# Tuning a nanobody against acetyl-CoA carboxylase

The starting design was a 117-residue nanobody modelled against acetyl-CoA carboxylase from Lactobacillaceae, possibly a single domain of it. All structures and binding effects described here were computed, not measured.

Target sequence: MNSDFRIIIQRIEKYFTRRRDTEYYLQVVNDQYDETYNFFINIRPRNQRMHSIPLHTVENYRLSYLEKLINKIMEQYQFSITYDGFVGLRWPMNQELIQKRRHKDE

Starting nanobody: QLQLVESGGGLVQAGGSLRLSCTASGSADGMGWFRQGPGKEREFVAYIDFDDGDTYYADSVKGRFTISRDNAKNTLYLQMNSLKSEDTAVYYCAAILERKSGADTVWGKGTRVTVSS

Modelled complex:
């Protein structure tokens, strides 16, 4: 865990410059084919397109490991996080759905 | 199929202590305790990751409860100290089985803890 955490934090610090009128959030992608968790920071400055910057690929493919890693990151940075590829999966410790998808009838 | 057997629940005075045990019939990637109080949803209490030995606790029990494992007996313990009436609940042992793309949770039958004032 230490190397994954340190790399992610170091790269967050490089790109999270806390600019005014800029949206920052993390994205975690479950790559089921490669069995990895891919971390991105998404940056949207005012009047600009979103930039997705890769932070790190986590090869320890265990949900309990991912949950611990996310919790540790959130102790230092309280980002909004989006999750892709986790539909139907729950966090092992808190038992909440990782990704909620709601289809609105229109 | 993995089976979990809890024991150690009972009636205890506020401020007292109890130790819960959970014996697993097979291997798991981690184990933990959850509880369900009267009229409440089941909530996380404590967890130990068997890969690295790290432990995790709900804020409501930090400093009072200690989770531990006897690897040789495949047994999980929860030492509960300084018990309060709000700790009254059915306590469930849980085992986490990591899969290729997710995790399954296996639940024990529960053991009742009642804390009287």
């Amino acid at each position: 865990m230490n190397s994954d955490f340190r790399i992610i934090i170091q790269r967050i610090e490089k790109y999270f410059t806390r600019r005014r009128d800029t949206e920052y959030y993390l994205q975690v992608v479950n790559d089921q084919y490669d069995e990895t968790y891919n971390f991105f920071i998404n940056i949207r400055p005012r009047n600009q397109r979103m930039h997705s910057i890769p932070l790190h690929t986590v090869e320890n493919y265990r949900l309990s490991y991912l949950e611990k890693l996310i919790n540790k990151i959130m102790e230092q940075y309280q980002f909004s996080i989006t999750y892709d590829g986790f539909v139907g999966l729950r966090w092992p410790m808190n038992q909440e759905l990782i990704q909620k998808r709601r289809h609105k009838d229109e | 199929q993995l089976q979990l057997v809890e024991s150690g629940g009972g009636l205890v005075q506020a401020g007292g202590s109890l130790r819960l045990s959970c014996t697993a019939s097979g291997s798991a990637d981690g184990m933990g305790w959850f509880r369900q109080g009267p009229g409440k949803e089941r909530e996380f209490v404590a967890y130990i990751d068997f890969d690295d030995g790290d432990t995790y606790y709900a804020d409501s029990v930090k400093g009072r409860f200690t989770i531990s494992r006897d690897n040789a007996k495949n047994t999980l313990y929860l030492q509960m100290n300084s018990l309060k009436s709000e700790d009254t609940a059915v306590y469930y042992c849980a085992a986490i089985l990591e899969r290729k793309s997710g995790a399954d949770t296996v639940w024990g039958k529960g053991t009742r803890v009642t804390v009287s004032s």

Residues are numbered sequentially along each chain, not by an antibody scheme. The binder's F34, F44, Y47 and Y56 gathered around target M93, while its I96, T105 and W107 met P92 and Q95 in the same target loop. Binder D49, D51 and D52 formed salt bridges with a basic patch, target R62 and K68. Binder E98 hydrogen-bonded to target L63 and S64 at the start of a helix.

## Trial 1: S101A and G102R

Together, S101A and G102R, in the binder's third variable loop, were predicted to strengthen binding. Residue 101 moved from target Q32 to Y61, residue 102 still only grazed the target, and binder E98 gained a salt bridge to target R62. Neither mutation could be credited alone, and both entered the baseline, the best design so far.

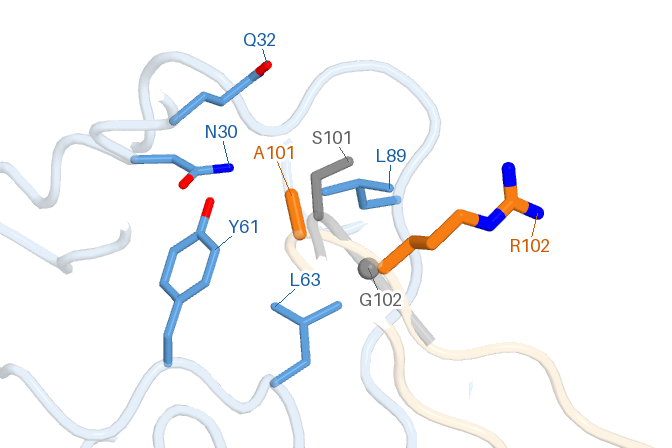
S101A and G102R near target Q32, Y61, L63 and L89, with old side chains gray, new ones orange and target residues blue. The close-ups each come from a single predicted structure, whose polar contacts are dashed; only those that persist from model to model count as bonds in the text.

## Trial 2: D49F

D49F strengthened predicted binding and was kept. The aspartate had formed salt bridges with target R62 and K68, whereas phenylalanine packed against target S64, K68 and M93. Binder D51 picked up a bridge to K68, suggesting that neighbors could balance the charge while the ring buried nonpolar surface.

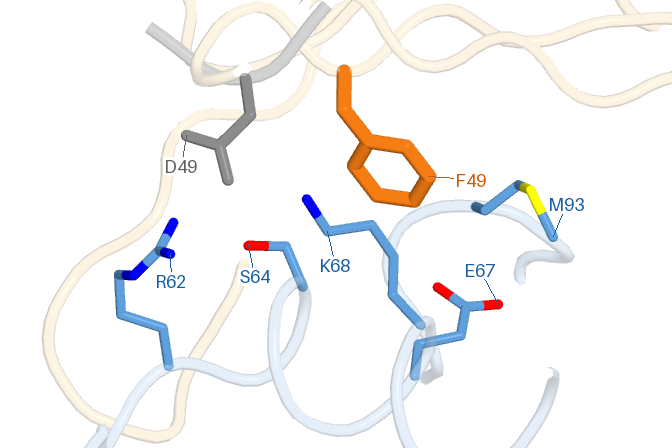
D49F among target R62, S64, K68 and M93.

## Trial 3: T105E

T105E was predicted to weaken binding and was dropped. Glutamate preserved threonine's hydrogen bond to target Q95 but not its packing there, and binder F34 also lost that residue. The hydrogen bond alone was apparently not enough.

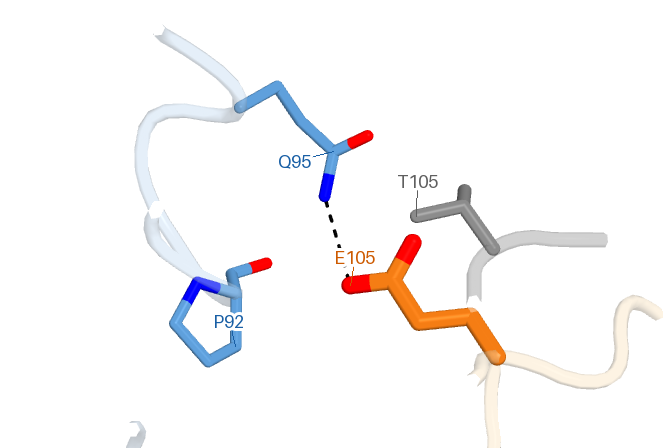
T105E beside target P92 and Q95.

## Trial 4: A101V

A101V left predicted binding about the same, so alanine stayed. Valine rested against target Q32 and L89 instead of Y61, seemingly an even exchange.

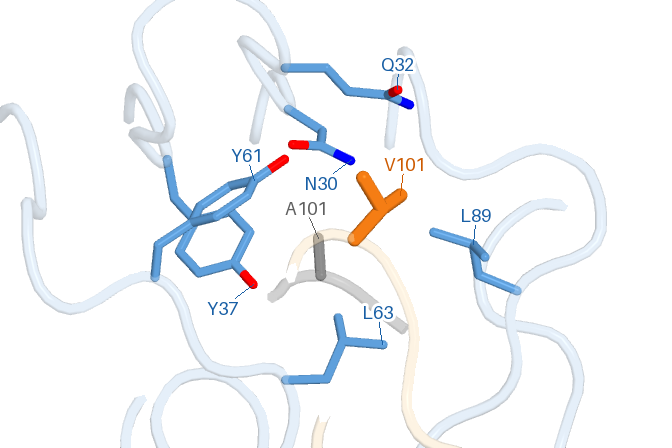
A101V near target Q32, Y61 and L89.

## Trial 5: Y47D

Y47D was predicted to weaken binding greatly and was rejected. Tyrosine had lain against target M93, and the variant could not be placed reliably. A short, charged side chain was probably a poor substitute for a ring beside methionine.

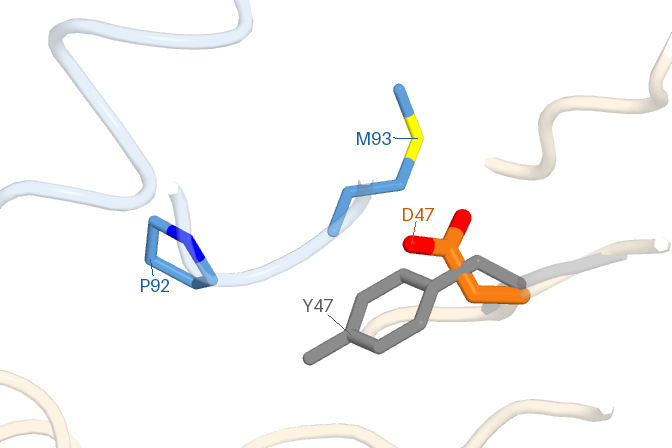
Y47D near target P92 and M93, with the variant laid onto the earlier design's pose.

## Trial 6: D51W

With D51W, predicted binding weakened, and the baseline stood. Tryptophan packed against target R62, Y65 and K68 and hydrogen-bonded to target S64, but both of aspartate's salt bridges disappeared. Charge pairing seemed to matter more here than added surface.

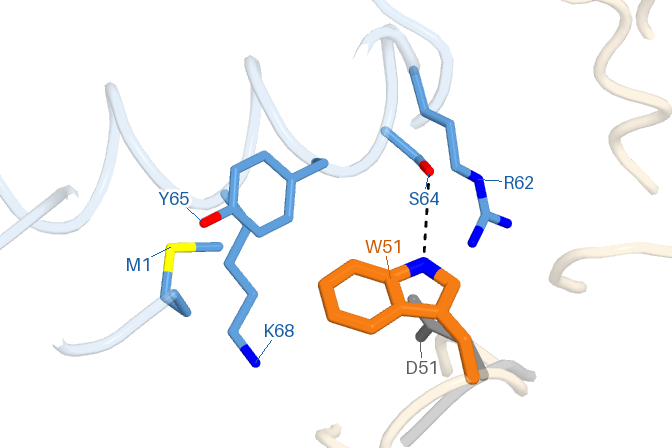
D51W among target R62, S64, Y65 and K68.

## Trial 7: F49Y and A101I

The pair F49Y and A101I was predicted to weaken binding and was discarded. Tyrosine retained target S64 and K68 but lost M93, while isoleucine traded target Y61 for Q32 and L89. The added hydroxyl may have disturbed the ring's fit, though neither mutation was tested alone.

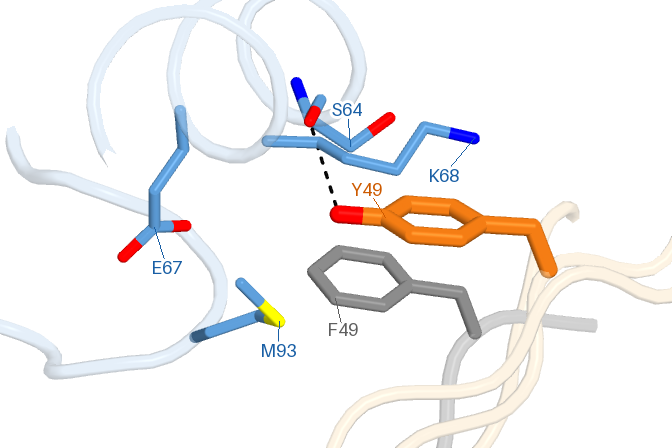
F49Y near target S64, K68 and M93.

## Trial 8: D52S

D52S sharply weakened predicted binding and was not kept. Neutral serine could not replace aspartate's salt bridge to target K68, and the variant had no dependable modelled position. That charge pair was probably an important anchor.

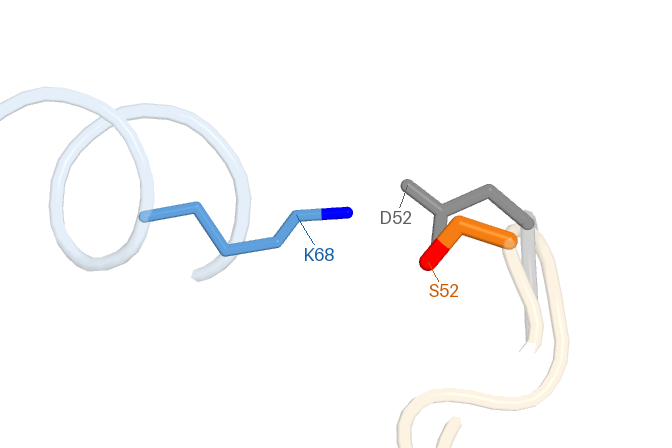
D52S beside target K68.

## Trial 9: F49E

F49E was predicted to weaken binding greatly, so phenylalanine remained. Glutamate formed salt bridges with target R62 and K68 and a hydrogen bond with S64, but gave up the ring's packing. As in trial 2, this position appeared to favor nonpolar bulk over an acid, despite the positive charges nearby.

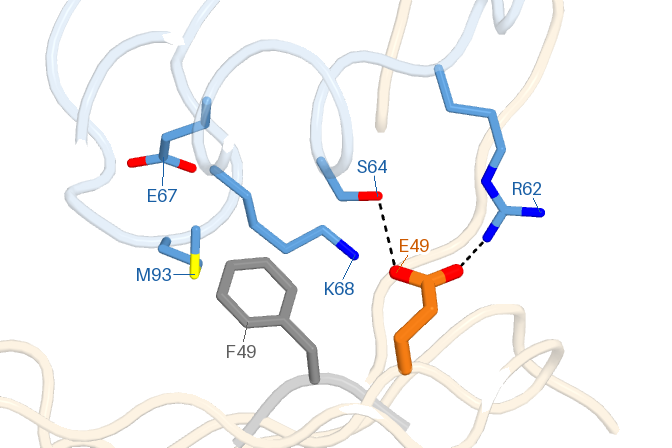
F49E among target R62, S64, K68 and M93.

## Trial 10: E98Q and A101V

Combining E98Q with A101V weakened predicted binding, and neither was adopted. Glutamine kept the hydrogen bond to the target's L63 backbone but lost those to S64, while valine again met target Q32 and L89. Because A101V alone had changed little, E98Q was the likelier cause. A carboxylate generally suits the exposed backbone NH groups at the start of a helix.

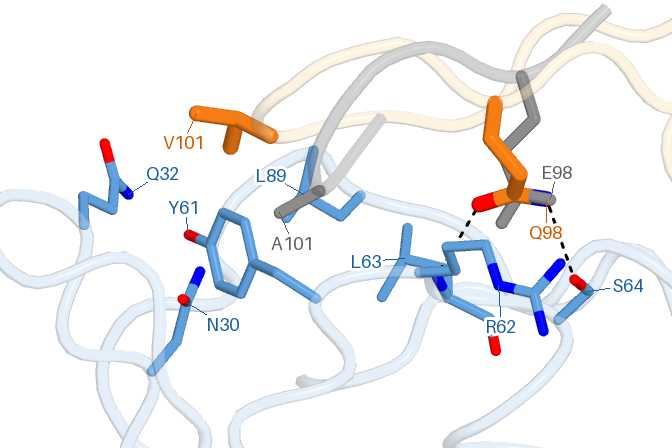
E98Q and A101V near target Q32, R62, L63, S64 and L89.

## Trial 11: R102Y and T105R

R102Y with T105R was predicted to weaken binding severely, and both were rejected. In the baseline, binder R102 had only brushed the target, while T105 had engaged target Q95. The variant could not be positioned with confidence, so its contacts could not explain the loss or single out either mutation.

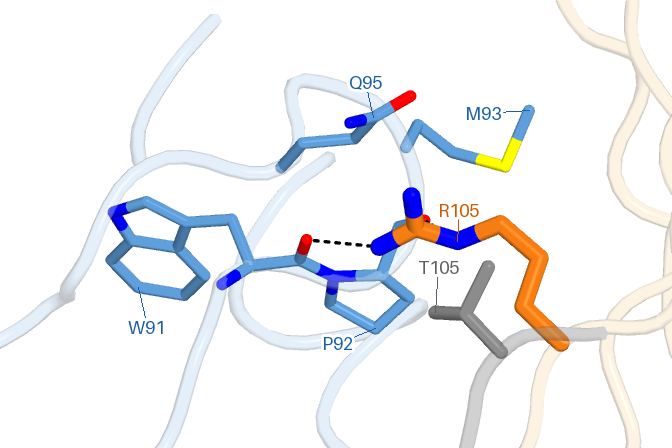
T105R near target W91, P92, M93 and Q95.

## Trial 12: A101G

A101G was predicted to strengthen binding and joined the baseline. Alanine had packed against target Y61, whereas glycine only skimmed the surface, and binder K100 lost its salt bridge to target E35. These contacts did not explain the gain; glycine may have allowed a more comfortable loop shape.

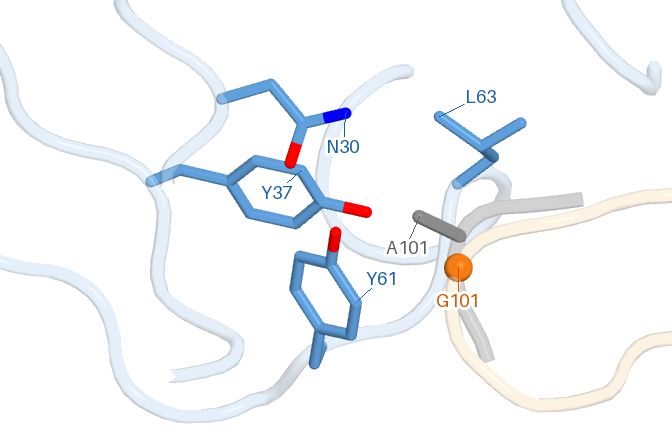
A101G near target Y37, Y61 and L63.

## Trial 13: A103G and T105V

A103G and T105V together weakened predicted binding and were dropped. Glycine gave up most of alanine's contact with target L63 and P92. Valine touched target P92 but lacked threonine's hydroxyl for bonding to Q95. Binder D51 and D52 also lost their bridges to target K68, so several losses may have contributed.

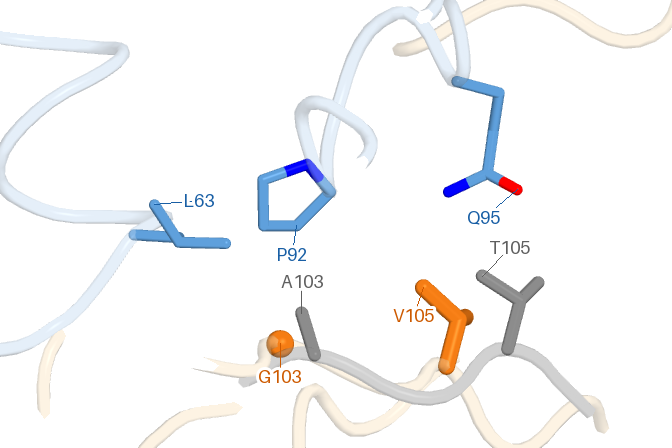
A103G and T105V beside target L63, P92 and Q95.

## Trial 14: Y47K

Y47K was predicted to weaken binding greatly, so tyrosine stayed. Where the ring had packed against target M93, lysine touched both P92 and M93 and hydrogen-bonded to their backbone. The extra contacts did not account for the result, but with trial 5 it suggested that neither charge could replace the ring.

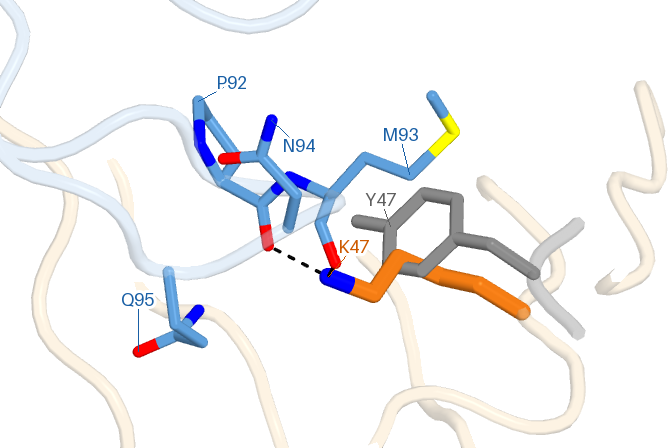
Y47K beside target P92, M93, N94 and Q95.

## Trial 15: I96L

I96L made little difference to predicted binding and was not adopted. Both isomers packed against target P92, which apparently accepted either nonpolar shape.

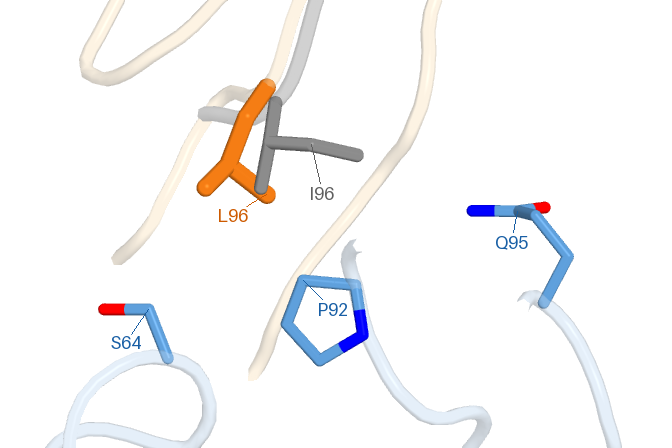
I96L near target S64, P92 and Q95.

## Trial 16: Y56L

With Y56L, predicted binding was essentially unchanged, and the baseline stood. Leucine preserved tyrosine's contact with target M93 and also reached K68, suggesting that this position did not require a ring.

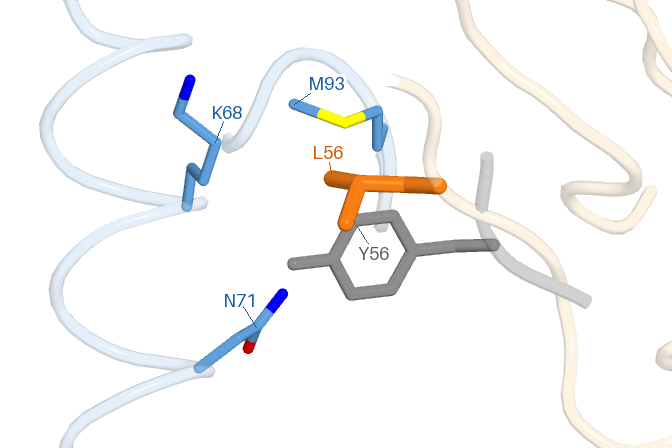
Y56L near target K68, N71 and M93.

## The resulting design

The best design came from trial 12 and carried D49F, S101G (by way of alanine) and G102R. It was predicted to bind far more strongly than the start, with moderate confidence in the modelled interface.

Final nanobody: QLQLVESGGGLVQAGGSLRLSCTASGSADGMGWFRQGPGKEREFVAYIFFDDGDTYYADSVKGRFTISRDNAKNTLYLQMNSLKSEDTAVYYCAAILERKGRADTVWGKGTRVTVSS

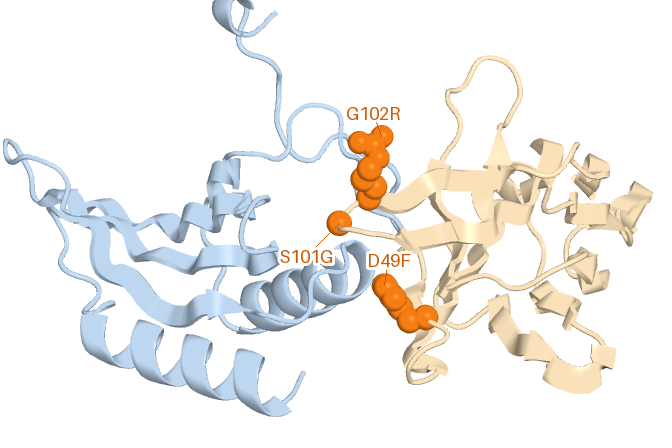
The whole final complex, with the target pale blue, the binder pale orange and side chains that differ from the start as orange spheres.

## What this target wants from a binder

The predictions favored nonpolar packing around target M93, with tyrosine at binder position 47, phenylalanine at 49, and tyrosine or leucine at 56. Either isoleucine or leucine at binder position 96 suited target P92.

They favored acids at binder positions 51 and 52, facing target R62 and K68, and probably at binder position 98, facing the target helix. In the binder's third loop, glycine did best at 101, and threonine at 105 offered target Q95 both packing and a hydrogen bond. The contribution of binder R102 was never isolated.

The changes to avoid in the binder, by these predictions, were a charge at 47, an acid at 49 or 105, and loss of the acid at 51 or 52. Extra salt bridges or hydrogen bonds did not make up for removing a ring at 47 or 49.